The binder covers a patch of two helices and a neighboring strand on a RelE/ParE family toxin from a type II toxin-antitoxin system of Gemmatimonadaceae. All structures and binding effects described here are predicted by computation, and none is measured.

Target sequence: MIEIRWTEHAFENLRGIHAQIALSSPAVAREVAARLWESVGQLRHFPDSGRMVPERRAPDLRELVLPPYRLVYRRHEAVVEILTVFHGTMRFPRRLPGEAR

Starting binder, a 73-residue minibinder: SRQKLLEMIELSIFPLELMIKKGDPKDIIYNQIQQFFSFGKNEDEKQELLEAIEKNFGDELDVSKVEEALRKA

Modelled complex:
């Protein structure tokens, strides 16, 4: 049984994505949020379905590529932790939630 | 800010609606609710979220379990 945990940072990312799109189209904002949410939900059953993040070479750090977004998660034995969601044209984040220093 | 709180509430209610409609197990839904409560900055924000959940899903969810999720958060 895999638990999905959203970090506060990743939930804030989702809120920001939705809010920005909703300024122009509330319907599109709902569709984008639904797609991101449901794709994360599938990790409960397929936790290794994301690819390894090319920028980090860490075996437990994976991502779903959901154009135009990248959703980065850390794969633990019983937990999938959602770390960040960002537009794929942006630089990969320098620090992820929970990283020291 | 008030606007950010309302957005957070909307982004909590919408996923719960999706989970309920898909028939997700209630234990998973209550655990998700607990996570949403944990993102609130203070007790007033958590209380506003509780009221929104009860208004939208009072017929679908066990309110005592929702209130328990708040206490655990």
């Amino acid at each position: 049984m895999i638990e999905i945990r959203w970090t506060e940072h990743a939930f804030e990312n989702l809120r920001g994505i939705h809010a920005q799109i909703a300024l122009s189209s509330p319907a599109v904002a709902r569709e984008v949020a639904a797609r991101l949410w449901e794709s994360v939900g599938q990790l409960r059953h397929f936790p290794d379905s994301g690819r390894m993040v090319p920028e980090r070479r860490a075996p437990d750090l994976r991502e779903l590529v959901l154009p135009p977004y990248r959703l980065v998660y850390r794969r633990h034995e019983a937990v999938v932790e959602i770390l960040t969601v960002f537009h794929g044209t942006m630089r990969f984040p320098r620090r992820l939630p929970g990283e020291a220093r | 800010s008030r606007q950010k709180l309302l957005e957070m509430i909307e982004l909590s209610i919408f996923p719960l609606e999706l989970m309920i409609k898909k028939g997700d197990p209630k234990d998973i839904i209550y655990n998700q609710i607990q996570q949403f409560f944990s993102f609130g900055k203070n007790e007033d924000e958590k209380q506003e979220l509780l009221e929104a959940i009860e208004k939208n899903f009072g017929d679908e969810l066990d309110v005592s379990k929702v209130e328990e999720a708040l206490r655990k958060a």

One target helix presents the hydrophobic F11 and L14 alongside E12, R15 and H18. The other presents R30, A33, A34, W37 and R44, and the strand runs from E3 to W6. The binder meets this surface with its first two helices and the loop after them. Each mutant carries one swap and is compared with the reference, the best design so far, which is initially the starting binder.

## Mutant 1: D24->E

Put simply, D24->E is predicted to make this binder stick to the target far less tightly. The swap lengthens an acidic side chain in a binder loop, and neither version makes steady contact with the target. Elsewhere, binder E17 loses its salt bridge to target R30, but the contacts offer no clear explanation for so large a drop.

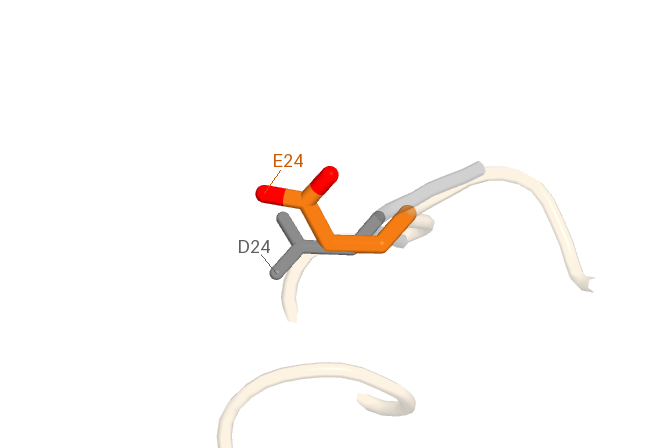
D24->E, with the old binder laid onto the new pose, the old side chain gray and the new one orange; target residues, blue in close-ups, are too distant to appear. Throughout, dashed lines are the polar contacts of just the one model drawn; some don't hold up in repeat predictions, and the text doesn't count them.

## Mutant 2: F57->V

The F57->V mutant falls far short of the reference in predicted binding. F57, in the binder's third helix, has no lasting contact with the target, yet with valine there the complex cannot be modelled with confidence. Replacing a large ring with a small branched side chain may weaken the binder's own packing.

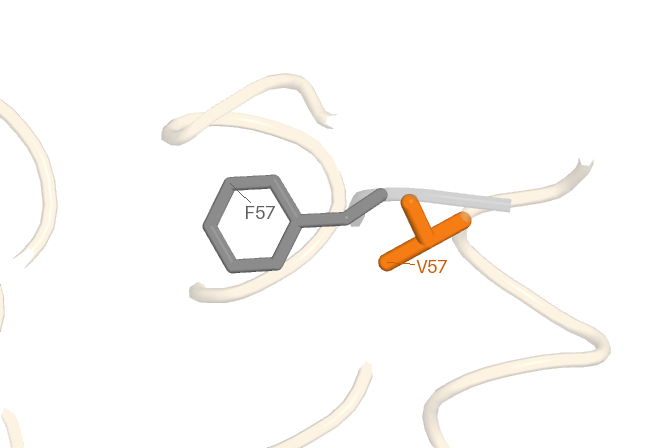
F57->V, laid onto the earlier design's pose, with no target residue near enough to draw.

## Mutant 3: N31->Y

Swapping in N31->Y is expected to leave a much weaker binder. N31, in the binder's second helix, only grazes E3 on the target strand. The tyrosine mutant has no reliable binding pose, perhaps because a bulky ring is hard to accommodate beside that strand.

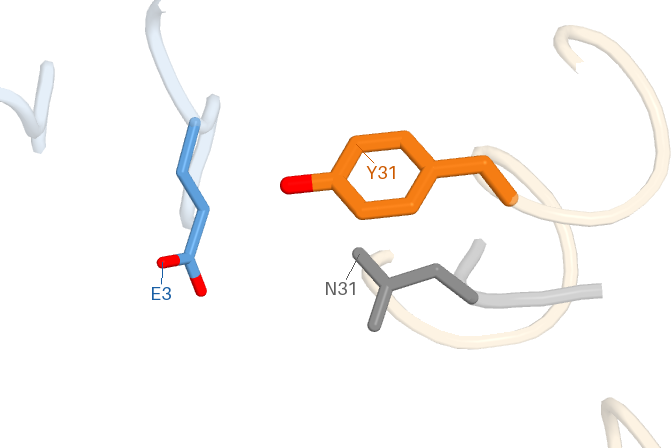
N31->Y beside target E3.

## Mutant 4: K4->E

Introducing K4->E lowers the binder's predicted affinity. In the first binder helix, K4 forms a salt bridge with target E12 and lies against target R15, despite their shared positive charge. Glutamate keeps neither contact. Reversing the charge might seem to suit R15, but no new pair forms, and the attraction to E12 probably turns into repulsion.

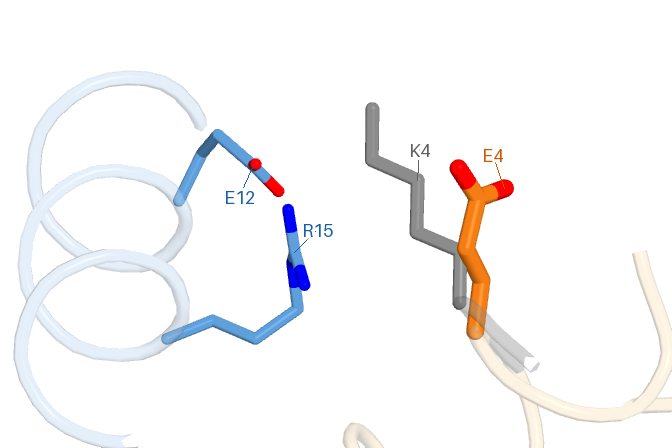
K4->E with target E12 and R15.

## Mutant 5: Q32->E

With Q32->E, the binder is predicted to hold the target far less tightly. Q32, in the second binder helix, rests against target W37, whereas the glutamate mutant finds no dependable pose. The two side chains are nearly the same shape, which points to charge: a carboxylate is costly to shield from water against an aromatic ring.

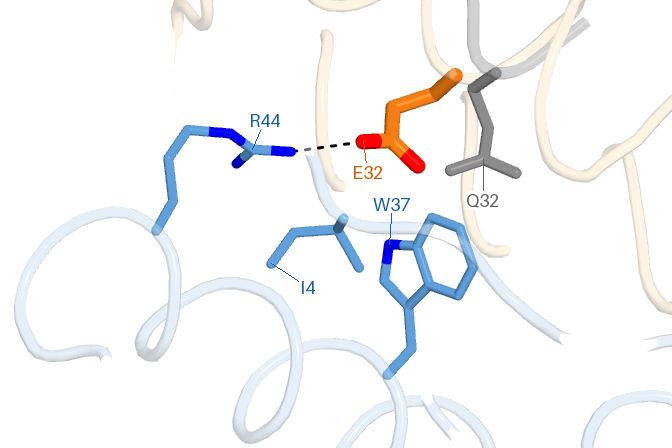
Q32->E with target I4, W37 and R44.

## Mutant 6: M19->I

In modelled binding, the M19->I mutant greatly underperforms the reference. M19, in the first binder helix, just reaches target W37. With isoleucine, the binder's placement becomes uncertain. Both residues are hydrophobic, but isoleucine is shorter and branches close to the backbone, so it may not fit where a flexible methionine does.

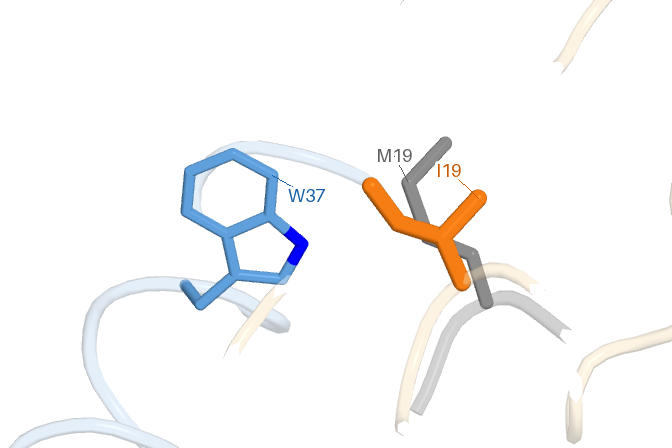
M19->I near target W37, laid onto the earlier design's pose.

## Mutant 7: Q32->T

Swapping in Q32->T gives a stronger binder in the prediction. Like glutamine, threonine in the second binder helix lies against target W37, and binder M19 now settles against that ring too. A smaller, uncharged side chain may let the two surfaces close more snugly, without the charge burden of glutamate. The salt bridge from binder E17 to target R30 disappears, so it seems dispensable. This mutant becomes the reference, and T32 is carried forward.

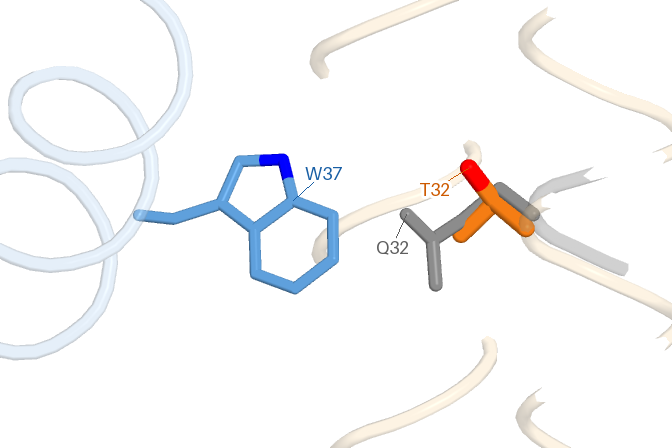
Q32->T against target W37.

## Mutant 8: E7->L

Introducing E7->L sharply reduces predicted affinity. E7, in the first binder helix, both lies along target R15 and forms a salt bridge with it, while leucine merely brushes target A19. Binder K4 also leaves R15, and binder M8 loses its contact with target F11. A new salt bridge between binder K41 and target E8 does not make up the difference, suggesting that the pairing with R15 helps seat this end of the helix.

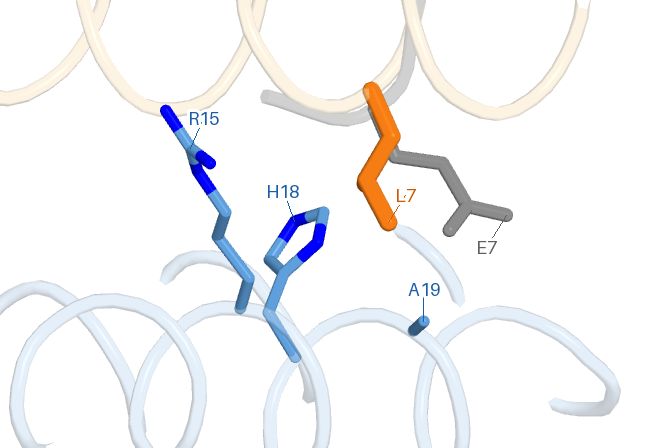
E7->L with target R15, H18 and A19.

## Mutant 9: E7->R

Simply put, E7->R makes the modelled binder cling far less tightly. The swap puts a positive charge where the binder's glutamate paired with target R15, and the new arginine holds no steady contact, as charge repulsion would suggest. Binder M8 again parts from target F11. The salt bridge from binder E17 to target R30 returns without rescuing the design.

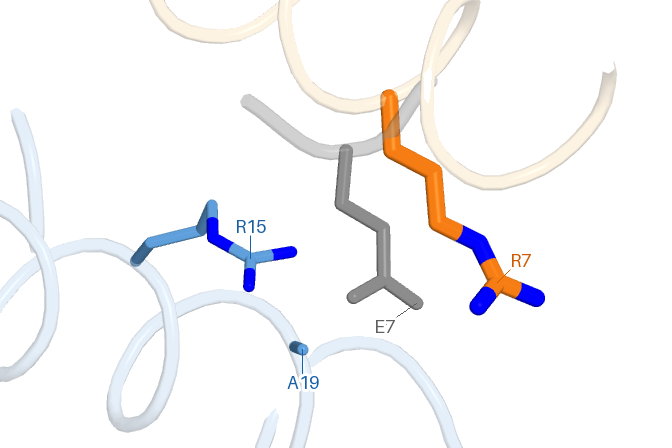
E7->R with target R15 and A19.

## Mutant 10: E7->P

Predicted binding of the E7->P mutant is far below that of the reference. Its position on the target cannot be trusted, so no new contacts can be read. Proline cannot form the salt bridge to target R15 and may also distort the first binder helix. All three replacements remove the negative charge, which is their likeliest shared fault.

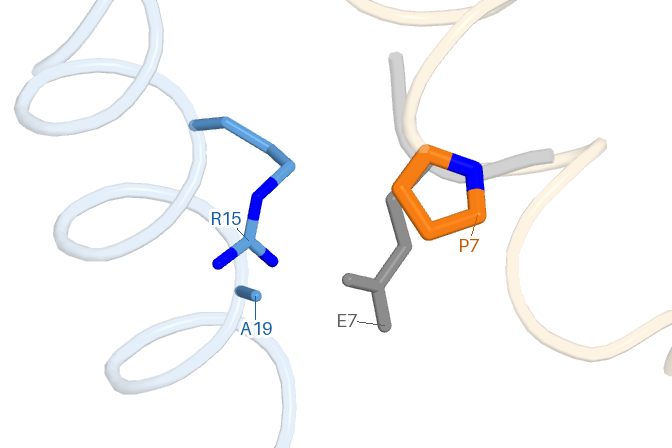
E7->P near target R15 and A19, laid onto the earlier design's pose.

## Mutant 11: Q35->Y

Swapping in Q35->Y is expected to weaken the binder greatly. From the second binder helix, Q35 hydrogen-bonds to the backbone of target I4 and W6. The tyrosine mutant adopts no convincing pose. The swap both removes the amide and adds a large ring beside the strand, and this result alone cannot separate the two effects.

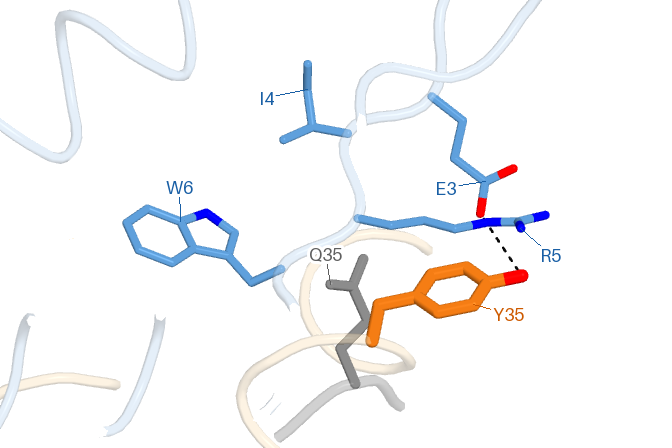
Q35->Y with target E3, I4, R5 and W6.

## Mutant 12: P15->L

Introducing P15->L raises the binder's predicted affinity. Proline in the first binder helix contacts target W37, while leucine reaches both W37 and target F11. The larger hydrophobic side chain plausibly fills the space between the two rings, and it restores a backbone NH that can help stabilize the helix. Binder F14 gives up its contact with target A33, but the balance is favorable. The mutant becomes the reference, now carrying T32 and L15.

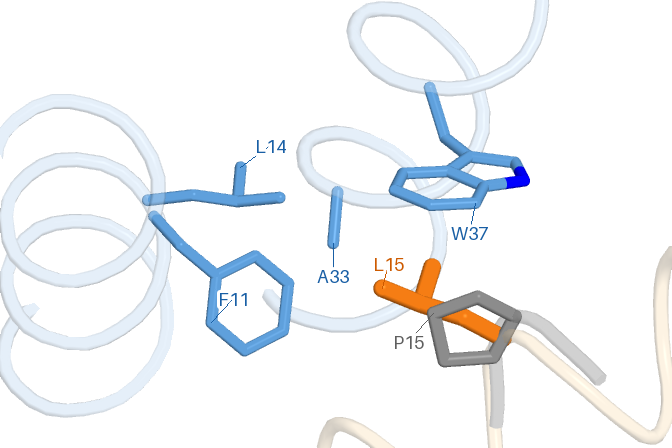
P15->L with target F11, L14, A33 and W37.

## Mutant 13: L11->H

With L11->H, the binder is predicted to stick much less tightly. L11, in the first binder helix, nestles among target F11, L14, R15 and H18. Histidine keeps the last three and adds a hydrogen bond to H18, but loses F11. Binder M8 also loses target F11, and binder K4 and E7 no longer pack against target R15, although binder F14 gains target H18 and A33. One hydrogen bond seems poor compensation for disturbing this hydrophobic cluster.

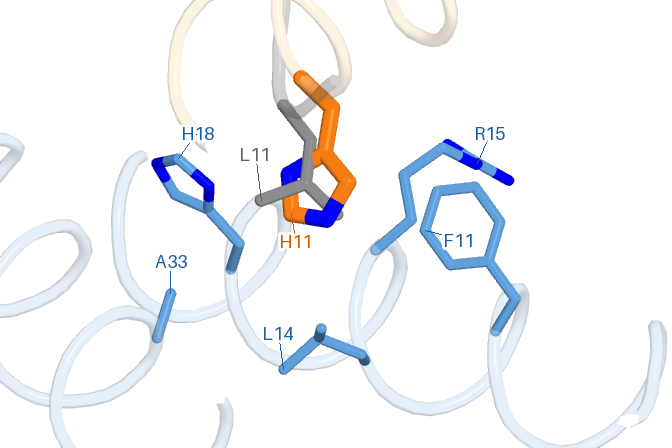
L11->H with target F11, L14, R15, H18 and A33.

## Mutant 14: Q35->I

The Q35->I mutant roughly matches the reference in predicted binding, and Q35 stays. Isoleucine cannot make glutamine's hydrogen bonds to the target backbone and only skims target I4, R5 and W6. Meanwhile, binder K4 regains a salt bridge to target E12, which may offset some loss. The backbone bonds thus appear replaceable, making bulk the more likely problem with tyrosine here.

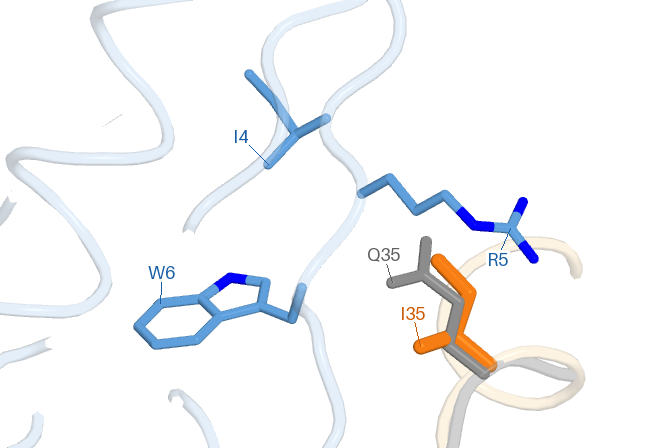
Q35->I with target I4, R5 and W6.

## Mutant 15: S38->Q

Swapping in S38->Q leaves an about equally good binder in the model. S38, at the end of the second binder helix, lightly touches target E8, and glutamine makes no persistent contact. This peripheral position probably contributes little with either polar side chain. The reference keeps its serine.

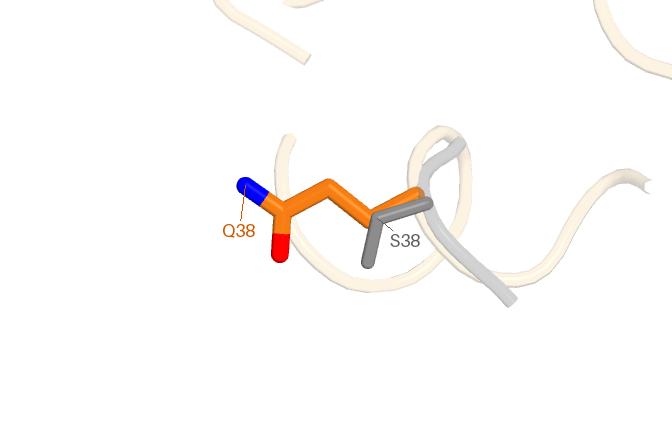
S38->Q, with no target residue close enough to show.

## Mutant 16: F36->W

Introducing F36->W leaves predicted affinity essentially unchanged. In the second binder helix, phenylalanine and tryptophan both press against target F11 and W37. The site appears to have room for a larger aromatic side chain, but the extra size finds no new partner. F36 is retained.

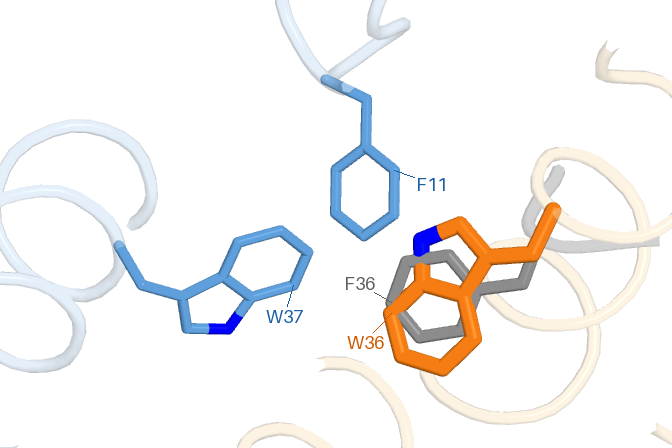
F36->W with target F11 and W37.

## Mutant 17: L11->Y

In short, L11->Y is predicted to loosen the binder's grip severely. Leucine's contacts with target F11, L14, R15 and H18 give way to a complex with no well-defined pose. Tyrosine, like histidine, brings a flat ring with a polar group into a site that seems better suited to a compact aliphatic side chain.

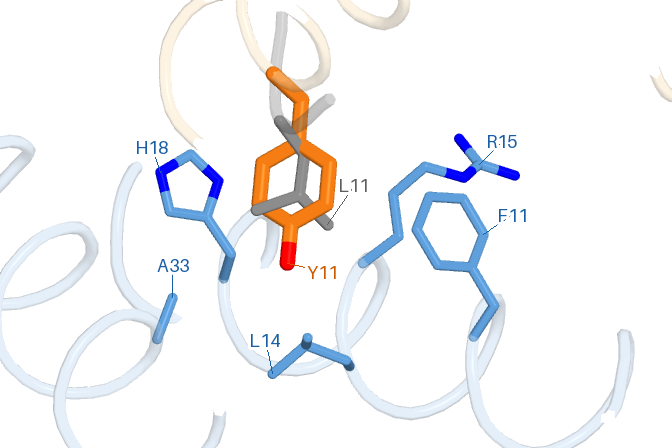
L11->Y with target F11, L14, R15, H18 and A33.

## Mutant 18: D27->E

Computed binding of the D27->E mutant is on a par with the reference. Neither acidic side chain, in the second binder helix, engages the target steadily. The swap preserves the charge and adds one methylene group, a mild change that fits the neutral result. It is not carried forward.

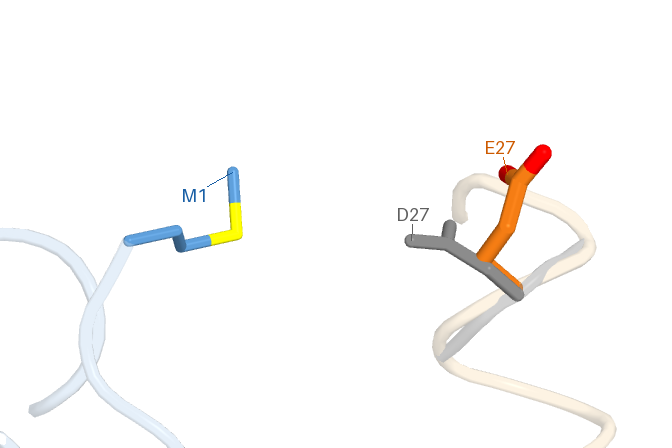
D27->E near target M1.

## Mutant 19: S12->N

Swapping in S12->N is expected to leave a weaker binder. Serine and asparagine in the first binder helix both graze target F11, but other contacts shift. Binder L11 loses target F11, and binder Q35 loses its hydrogen bonds to the backbone of target I4 and W6. Binder E10 gains target H18, and binder F36 gains target R5 and W6. The larger side chain may nudge the binder into a less favorable seat.

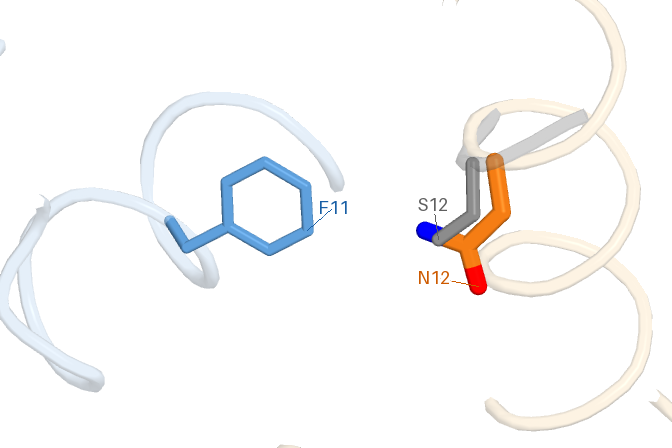
S12->N beside target F11.

## What the target wants

The best design is mutant 12, which combines Q32->T and P15->L. Its interface is modelled with confidence, and it is predicted to bind far better than the starting binder.

Final sequence: SRQKLLEMIELSIFLLELMIKKGDPKDIIYNTIQQFFSFGKNEDEKQELLEAIEKNFGDELDVSKVEEALRKA

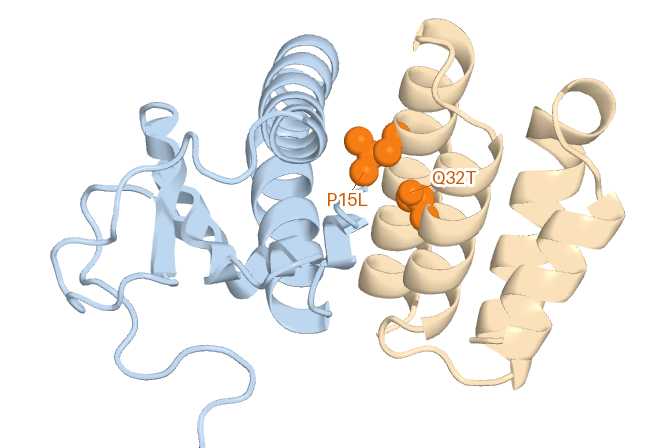
The final complex, with the target pale blue, the binder pale orange and the side chains changed from the start as orange spheres.

The predictions favor close hydrophobic packing around target F11 and W37. Binder L15 and F36 touch both rings, M8, L11 and F39 add contacts to F11, and M19 and T32 add contacts to W37. Among the residues tried, the binder does best with leucine at 11 and 15, methionine at 19 and a small, uncharged threonine at 32, while either phenylalanine or tryptophan serves at 36. Binder F14, L18 and I28 extend the interface over target R30, A34 and R44, though they, like M8 and F39, are never swapped.

At the polar edge, the predictions favor glutamate at binder position 7 to pair with target R15, and lysine over glutamate at position 4. Beside the target strand, binder position 35 accepts glutamine or isoleucine.

They disfavor polar rings at binder position 11, a negative charge at 32, tyrosine at 31 or 35, and asparagine in place of S12. They also favor keeping binder D24 and F57, since swaps at these positions carry a large predicted cost even though neither residue steadily touches the target.